The target is a GIY-YIG nuclease from Pseudomonadota.

Target sequence: MKRQPTVYILASKGNGTLYTGVTSDLVKRVWQHREELAEGFTKKYSVKTLVWFEQHSTMETAITSEKLIKNWKRAWKIRLIKESNPEWRDLYQEIL

Starting nanobody, numbered sequentially along the chain: EVQLVESGGGLVQAGGSLRLSCVASGITKPIKVWAWYRQPPGNERDWVATILDDDTNYADSVKGRFTVSRDNAKNTLYLQMNSLEPEDTATYYCWDFSRYIWGQGTLVTVSS

A model of the two together, with the target as the first chain:
């Protein structure tokens, strides 16, 4: 997978606790979450499964989208995930 | 080519109201997720409100004063702003979530 600005959502399990983030290197950032090397919310609640992502051409649009999604109601985030990933599959192997 | 054009900005006294519009052109399907942002002079763009289909969400600073709505037949997003405060002074932008595009902005100035 090319390194591009990317917005992503992690889950603790299907329909579980959600975390929205943005990165310039999705593979590395998700690896860090899976190994629990990133301090904070995701480590504390074991939120480490990649369930949704979206690549952007610029960091500006990625950050804009990430801020928008962070403020979404939980039901909206779930709808977003299920539209592309109804089974809540771990997408990590698909981005390698 | 999809374009978003905001209008309805202007000068208004504190306590007043304005209604902003954002018209989308060049689209073949209705925009599902729209948002309003604003950029106060000399500051970063801040999120104001989002609409997904007919469901809405607002920043705490505007809840109860601003209402977002849409008219899919006209490909138009609206922002009704009531009880305006000087702190609401900003350039207001609409944002299409799926296409990652901004409008050009419309200036709102609220005088005390």

Every structure here is a computed model, and whether a mutation strengthens, weakens or preserves binding is likewise predicted rather than measured.

## Tyrosine 100 to histidine

We begin in the nanobody's CDR3, changing tyrosine 100 to histidine. The tyrosine hydrogen-bonds to the target's Glu54 and rests against His56 and Thr61.

With this mutation, the predicted interaction is reinforced, and the candidate becomes our reference, the design to beat. Histidine keeps those contacts and adds a hydrogen bond to His56. Its two ring nitrogens probably suit this polar patch.

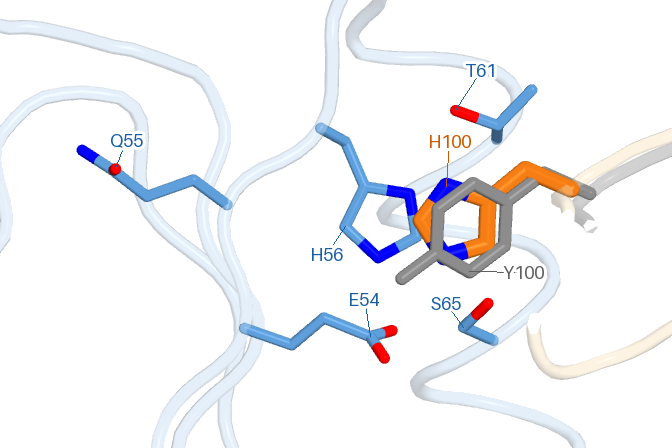
Tyrosine 100 to histidine, with the old side chain gray, the new one orange, and target residues including Glu54, His56 and Thr61 blue. The close-ups each come from a single predicted structure, whose polar contacts are dashed; only those that persist from model to model count as bonds in the text.

## Leucine 52 to isoleucine

In CDR2, we change leucine 52 to isoleucine. The leucine lies against the target's Trp76 and Arg79.

The prediction places this candidate level with the reference, so leucine stays. Isoleucine holds on to Trp76 and trades Arg79 for Trp72, apparently an even exchange between hydrophobic side chains of the same size.

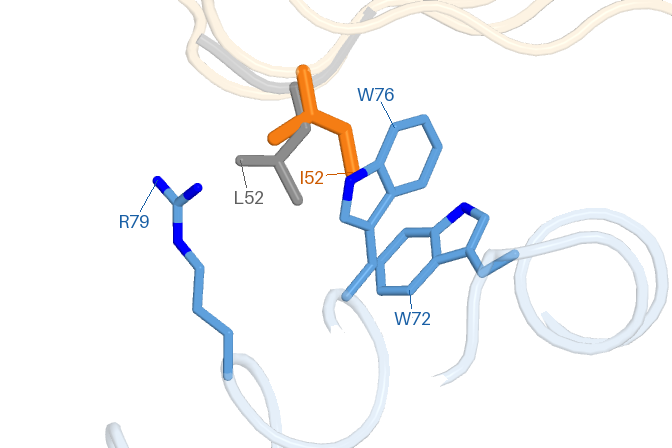
Leucine 52 to isoleucine, beside target residues Trp72, Trp76 and Arg79.

## Aspartate 55 to valine

Also in CDR2, we try aspartate 55 to valine. The aspartate forms a salt bridge with the target's Lys73, and both touches and hydrogen-bonds to Trp76.

We'd expect this variant to bind far more weakly than the reference, and we drop it. The model finds no reliable placement for the nanobody, so we cannot describe new contacts. Valine can make neither of those polar links, which likely contributes.

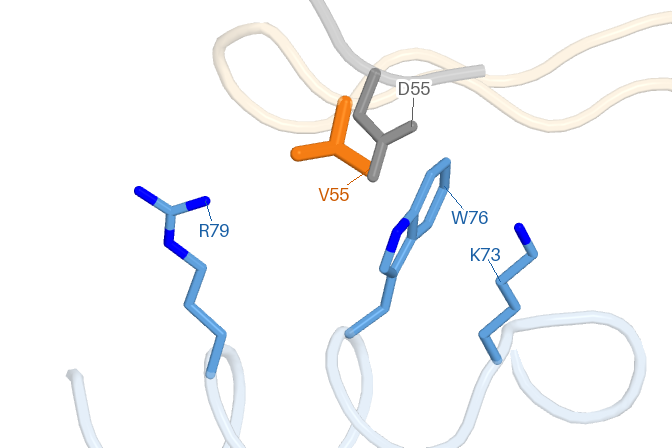
Aspartate 55 to valine, with target residues Lys73, Trp76 and Arg79.

## Threonine 50 to serine

Next comes threonine 50 to serine, at a CDR2 position touching the target's Leu68 and Trp76.

The modelled interaction is essentially undisturbed, and we keep threonine. Serine, one methyl group smaller, loses Leu68 but still meets Trp76, suggesting that the methyl contributes little.

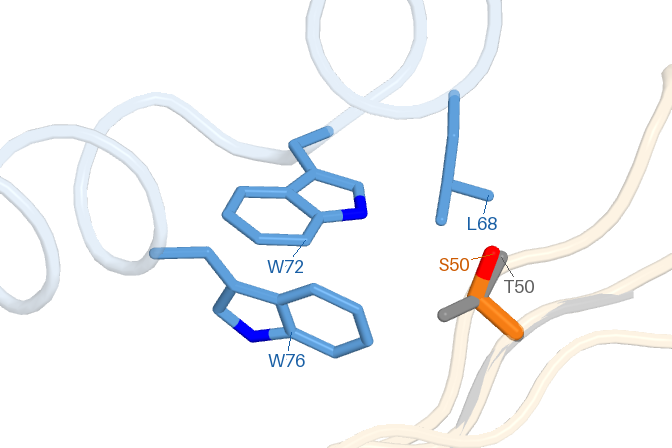
Threonine 50 to serine, near target residues Leu68, Trp72 and Trp76.

## Phenylalanine 97 to asparagine

Back in CDR3, we change phenylalanine 97 to asparagine. The ring sits against the target's Ser65, Leu68, Ile69 and Trp72.

This candidate is predicted to fall below the reference and is set aside. Asparagine hydrogen-bonds to Ser65 and still touches Leu68, but gives up Ile69 and Trp72. The new bond seems poor compensation for uncovering that hydrophobic surface.

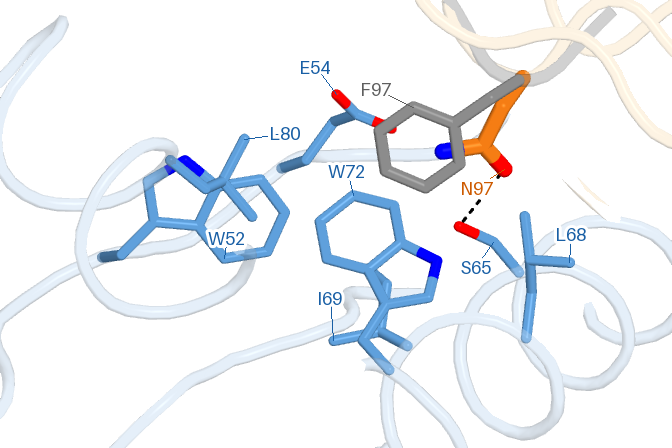
Phenylalanine 97 to asparagine, among target residues Ser65, Leu68, Ile69 and Trp72.

## Asparagine 57 to glutamine

Now consider asparagine 57 to glutamine, in CDR2. The asparagine hydrogen-bonds to the backbone of the target's Asn71 and leans on Trp76.

Here we'd expect much stronger binding, and this candidate becomes the reference, carrying His100 with it. Glutamine bonds to the backbone of both Asn71 and Lys73, and lies against Trp72, Lys73 and Trp76. Its extra methylene probably gives the amide the reach to engage this loop. The gain comes even though the nanobody's Tyr37 loses its packing against target Thr64, and its Phe97 leaves target Leu68.

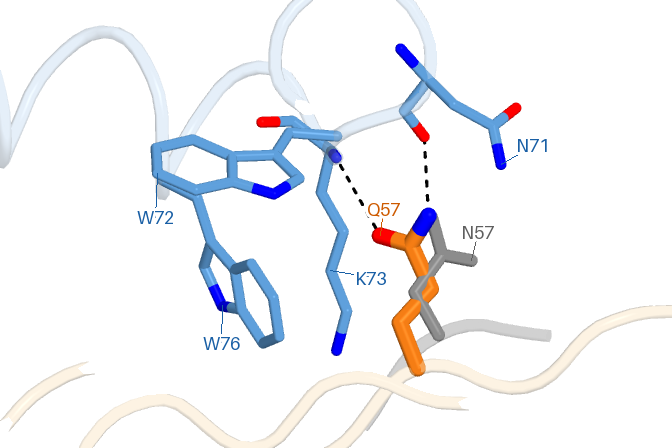
Asparagine 57 to glutamine, alongside target residues Asn71, Trp72, Lys73 and Trp76.

## Phenylalanine 97 to proline

We return to CDR3 with phenylalanine 97 to proline. In the current reference, the ring contacts the target's Ile69, Trp72 and Leu80.

The mutation severely undermines the predicted interaction, so phenylalanine stays. Proline touches only Leu68, which the nanobody's Trp47 no longer contacts. It is probably too short to reach the hydrophobic cluster, and may also constrain the loop's backbone.

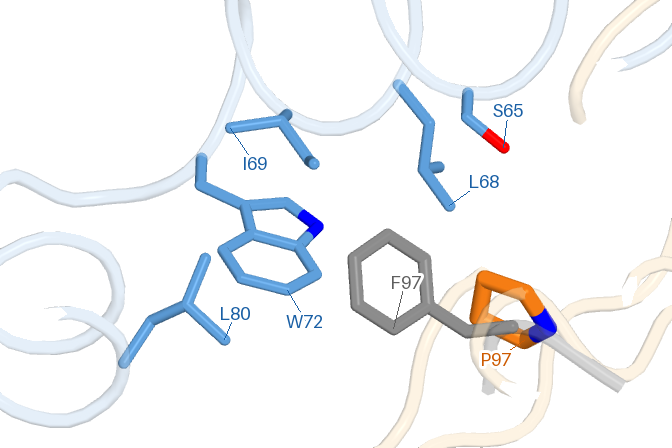
Phenylalanine 97 to proline, with target residues Leu68, Ile69, Trp72 and Leu80.

## Tryptophan 95 to serine

Nearby in CDR3, we try tryptophan 95 to serine. The tryptophan covers Thr61 and Thr64 on a target helix.

The calculation puts this candidate far below the reference, and we discard it. Serine makes no lasting contact with the target. The nanobody's Phe97 regains target Leu68, but its His100 loses the hydrogen bond to target His56. The broad indole likely both covers the helix and helps position its neighbors.

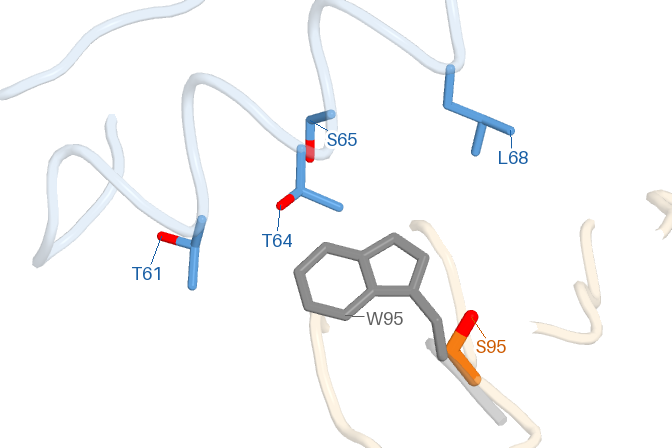
Tryptophan 95 to serine, opposite target residues Thr61, Thr64, Ser65 and Leu68.

## Threonine 50 to tyrosine

In CDR2, we change threonine 50 to tyrosine. The threonine now touches just the target's Trp76.

We'd expect far weaker binding than the reference's, so threonine remains. No convincing bound arrangement emerges. Since serine is tolerated here, a plausible explanation is that there is too little room for an aromatic ring.

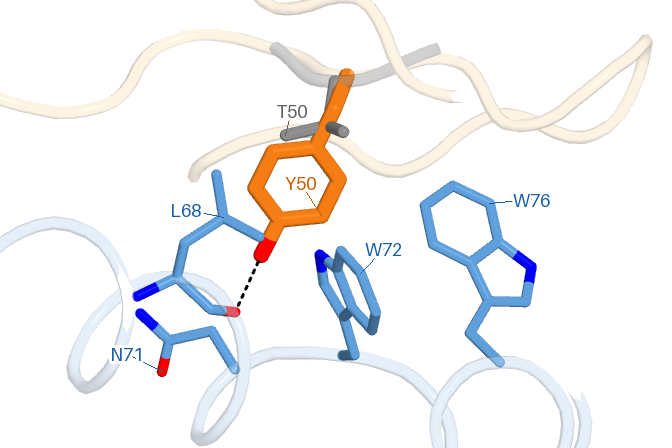
Threonine 50 to tyrosine, with target residues Leu68, Asn71, Trp72 and Trp76.

## Threonine 50 to serine, revisited

Threonine 50 to serine comes up again, now with Gln57 in the nanobody and the threonine contacting only target Trp76.

The predicted interaction is again about the same, and the reference stands. Serine preserves the Trp76 contact, so either small hydroxyl side chain appears to fit.

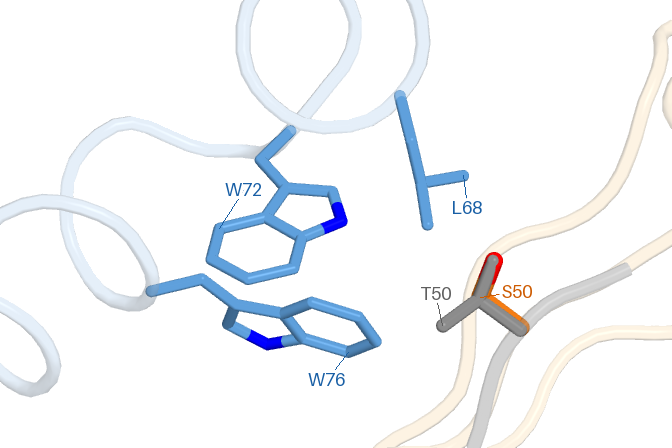
Threonine 50 to serine, shown with target residues Leu68, Trp72 and Trp76.

## Phenylalanine 97 to tyrosine

Changing phenylalanine 97 to tyrosine adds a hydroxyl to the CDR3 ring that meets the target's Ile69, Trp72 and Leu80.

The prediction ranks this candidate far below the reference, and it is dropped. Tyrosine touches Leu68, Ile69 and Trp72 and hydrogen-bonds to target Glu54, but misses Leu80. Meanwhile the nanobody's His100 loses its own bond to Glu54, its Trp95 trades target Thr61 for Leu68, and its Trp47 loses Leu68. Accommodating the hydroxyl seems to disrupt the surrounding fit.

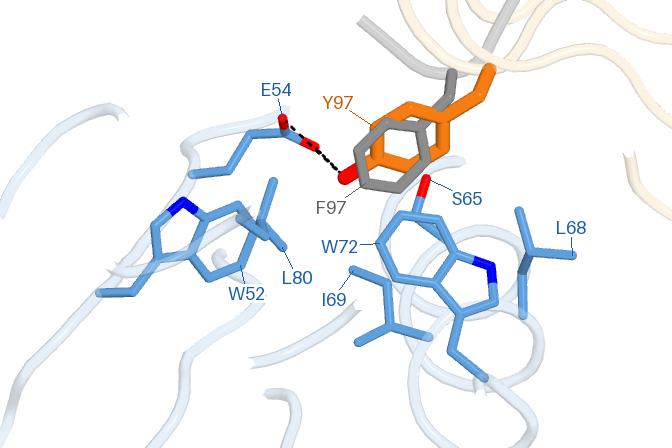
Phenylalanine 97 to tyrosine, among target residues Glu54, Leu68, Ile69, Trp72 and Leu80.

## Aspartate 55 to leucine

Next is aspartate 55 to leucine, replacing the CDR2 carboxylate that pairs with target Lys73 and hydrogen-bonds to Trp76.

We'd expect weaker binding from this variant, so we keep aspartate. Leucine still touches Trp76 but makes neither polar link. The nanobody's Thr56 also loses its backbone hydrogen bond to Lys73, although its Phe97 picks up target Leu68. Together with valine, this suggests that hydrophobic contact cannot replace the carboxylate. The contacts leave unexplained why valine fares worse.

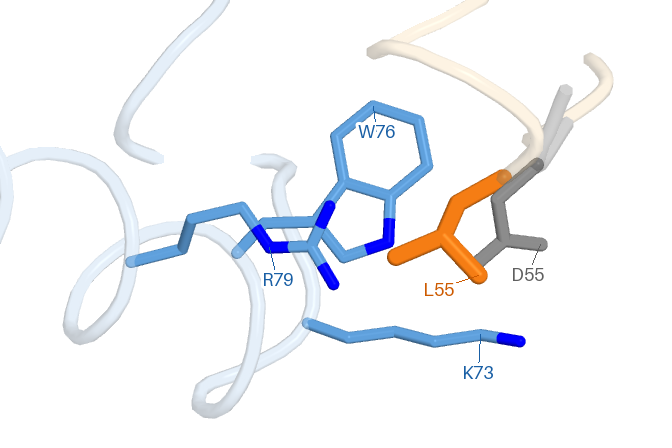
Aspartate 55 to leucine, beside target residues Lys73, Trp76 and Arg79.

## Lysine 32 to isoleucine

In CDR1, we try lysine 32 to isoleucine. The lysine forms a salt bridge with the target's Glu83, but also sits near its positively charged Arg79.

The modelled interaction holds roughly steady, and lysine is retained. Isoleucine only grazes Arg79. Removing the charge takes away an attraction and a repulsion together, and the two may cancel.

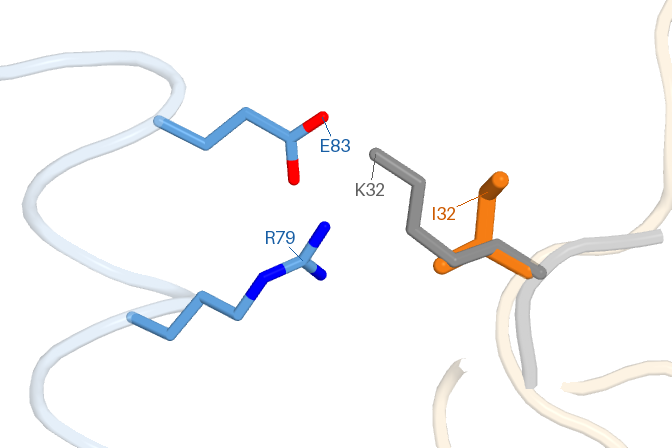
Lysine 32 to isoleucine, near target residues Arg79 and Glu83.

## Leucine 52 to aspartate

Changing leucine 52 to aspartate puts a negative charge at the CDR2 position touching target Trp76 and Arg79.

This candidate is predicted to land far below the reference, and we leave it behind. The model gives no dependable complex. Although Arg79 offers an opposite charge, a short carboxylate is probably costly to bury beside Trp76, where leucine and isoleucine both fit.

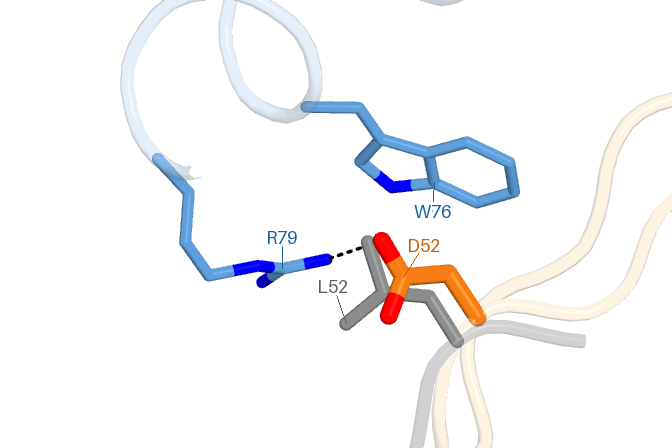
Leucine 52 to aspartate, with target residues Trp76 and Arg79.

## Phenylalanine 97 to isoleucine

With phenylalanine 97 to isoleucine, a branched hydrocarbon replaces the CDR3 ring lying against target Ile69, Trp72 and Leu80.

We'd expect much weaker binding, so phenylalanine stays. Isoleucine reaches only Leu68. The nanobody's Tyr37 regains target Thr64, while its His100 slips off target Thr61. Hydrophobicity alone seems insufficient: all the substitutions here point to a need for a long, flat, nonpolar side chain.

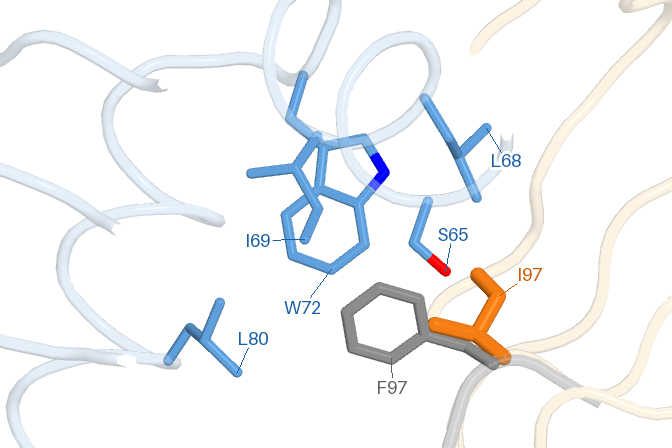
Phenylalanine 97 to isoleucine, facing target residues Leu68, Ile69, Trp72 and Leu80.

## Leucine 52 to tyrosine

In CDR2, we change leucine 52 to tyrosine, again starting from contacts with the target's Trp76 and Arg79.

The mutation reinforces the predicted interaction, and this candidate becomes the reference. Tyrosine spreads across Trp72, Trp76, Arg79, Leu80 and Glu83. It hydrogen-bonds to Glu83 and the Leu80 backbone, while its own backbone bonds to Arg79. The wider packing and added bonds likely outweigh two costs: the nanobody's Asp53 now sits near the like-charged target Glu83, and its Gln57 stops packing against target Lys73, though that hydrogen bond survives.

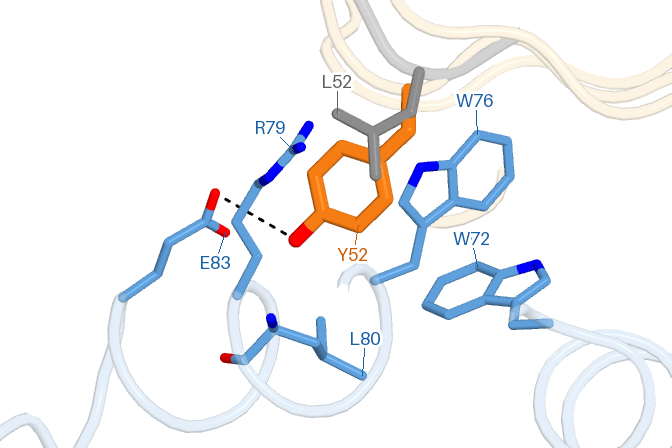
Leucine 52 to tyrosine, against target residues Trp72, Trp76, Arg79, Leu80 and Glu83.

## What the predictions favor

The best design overall combines tyrosine 100 to histidine, asparagine 57 to glutamine and leucine 52 to tyrosine. Its interface is confidently modelled, and it is predicted to bind far better than the starting nanobody.

Final sequence: EVQLVESGGGLVQAGGSLRLSCVASGITKPIKVWAWYRQPPGNERDWVATIYDDDTQYADSVKGRFTVSRDNAKNTLYLQMNSLEPEDTATYYCWDFSRHIWGQGTLVTVSS

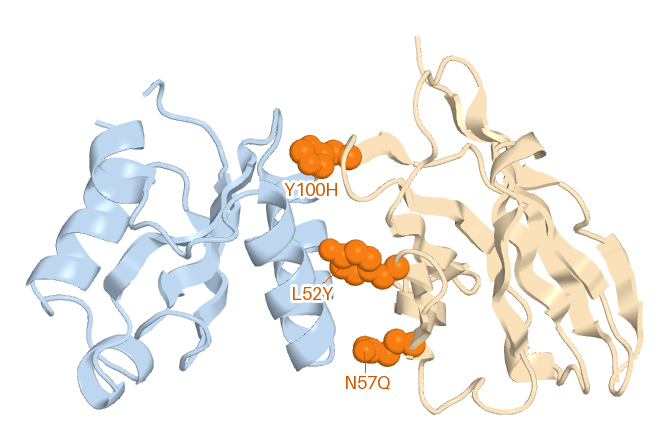
The whole final complex, with the target pale blue, the nanobody pale orange, and side chains that differ from the start as orange spheres.

The predictions favor aromatic side chains at three nanobody positions: Trp95 over the target's Thr61 and Thr64, Phe97 against its Ile69, Trp72 and Leu80, and Tyr52 spanning its Trp72, Trp76 and the helix out to Glu83. Around these, they favor well-matched polar groups. The nanobody's Gln57 reaches the target backbone at Asn71 and Lys73, its Asp55 engages Lys73 and Trp76, and its His100 bonds to Glu54 and His56.

Nanobody position 50 does best kept small, as threonine or serine, while position 32 accepts lysine or isoleucine. The changes to avoid, by these predictions, are bulk at 50, a negative charge at 52, hydrophobic replacements at 55, a small side chain at 95, and shortening Phe97 or adding a hydroxyl to it.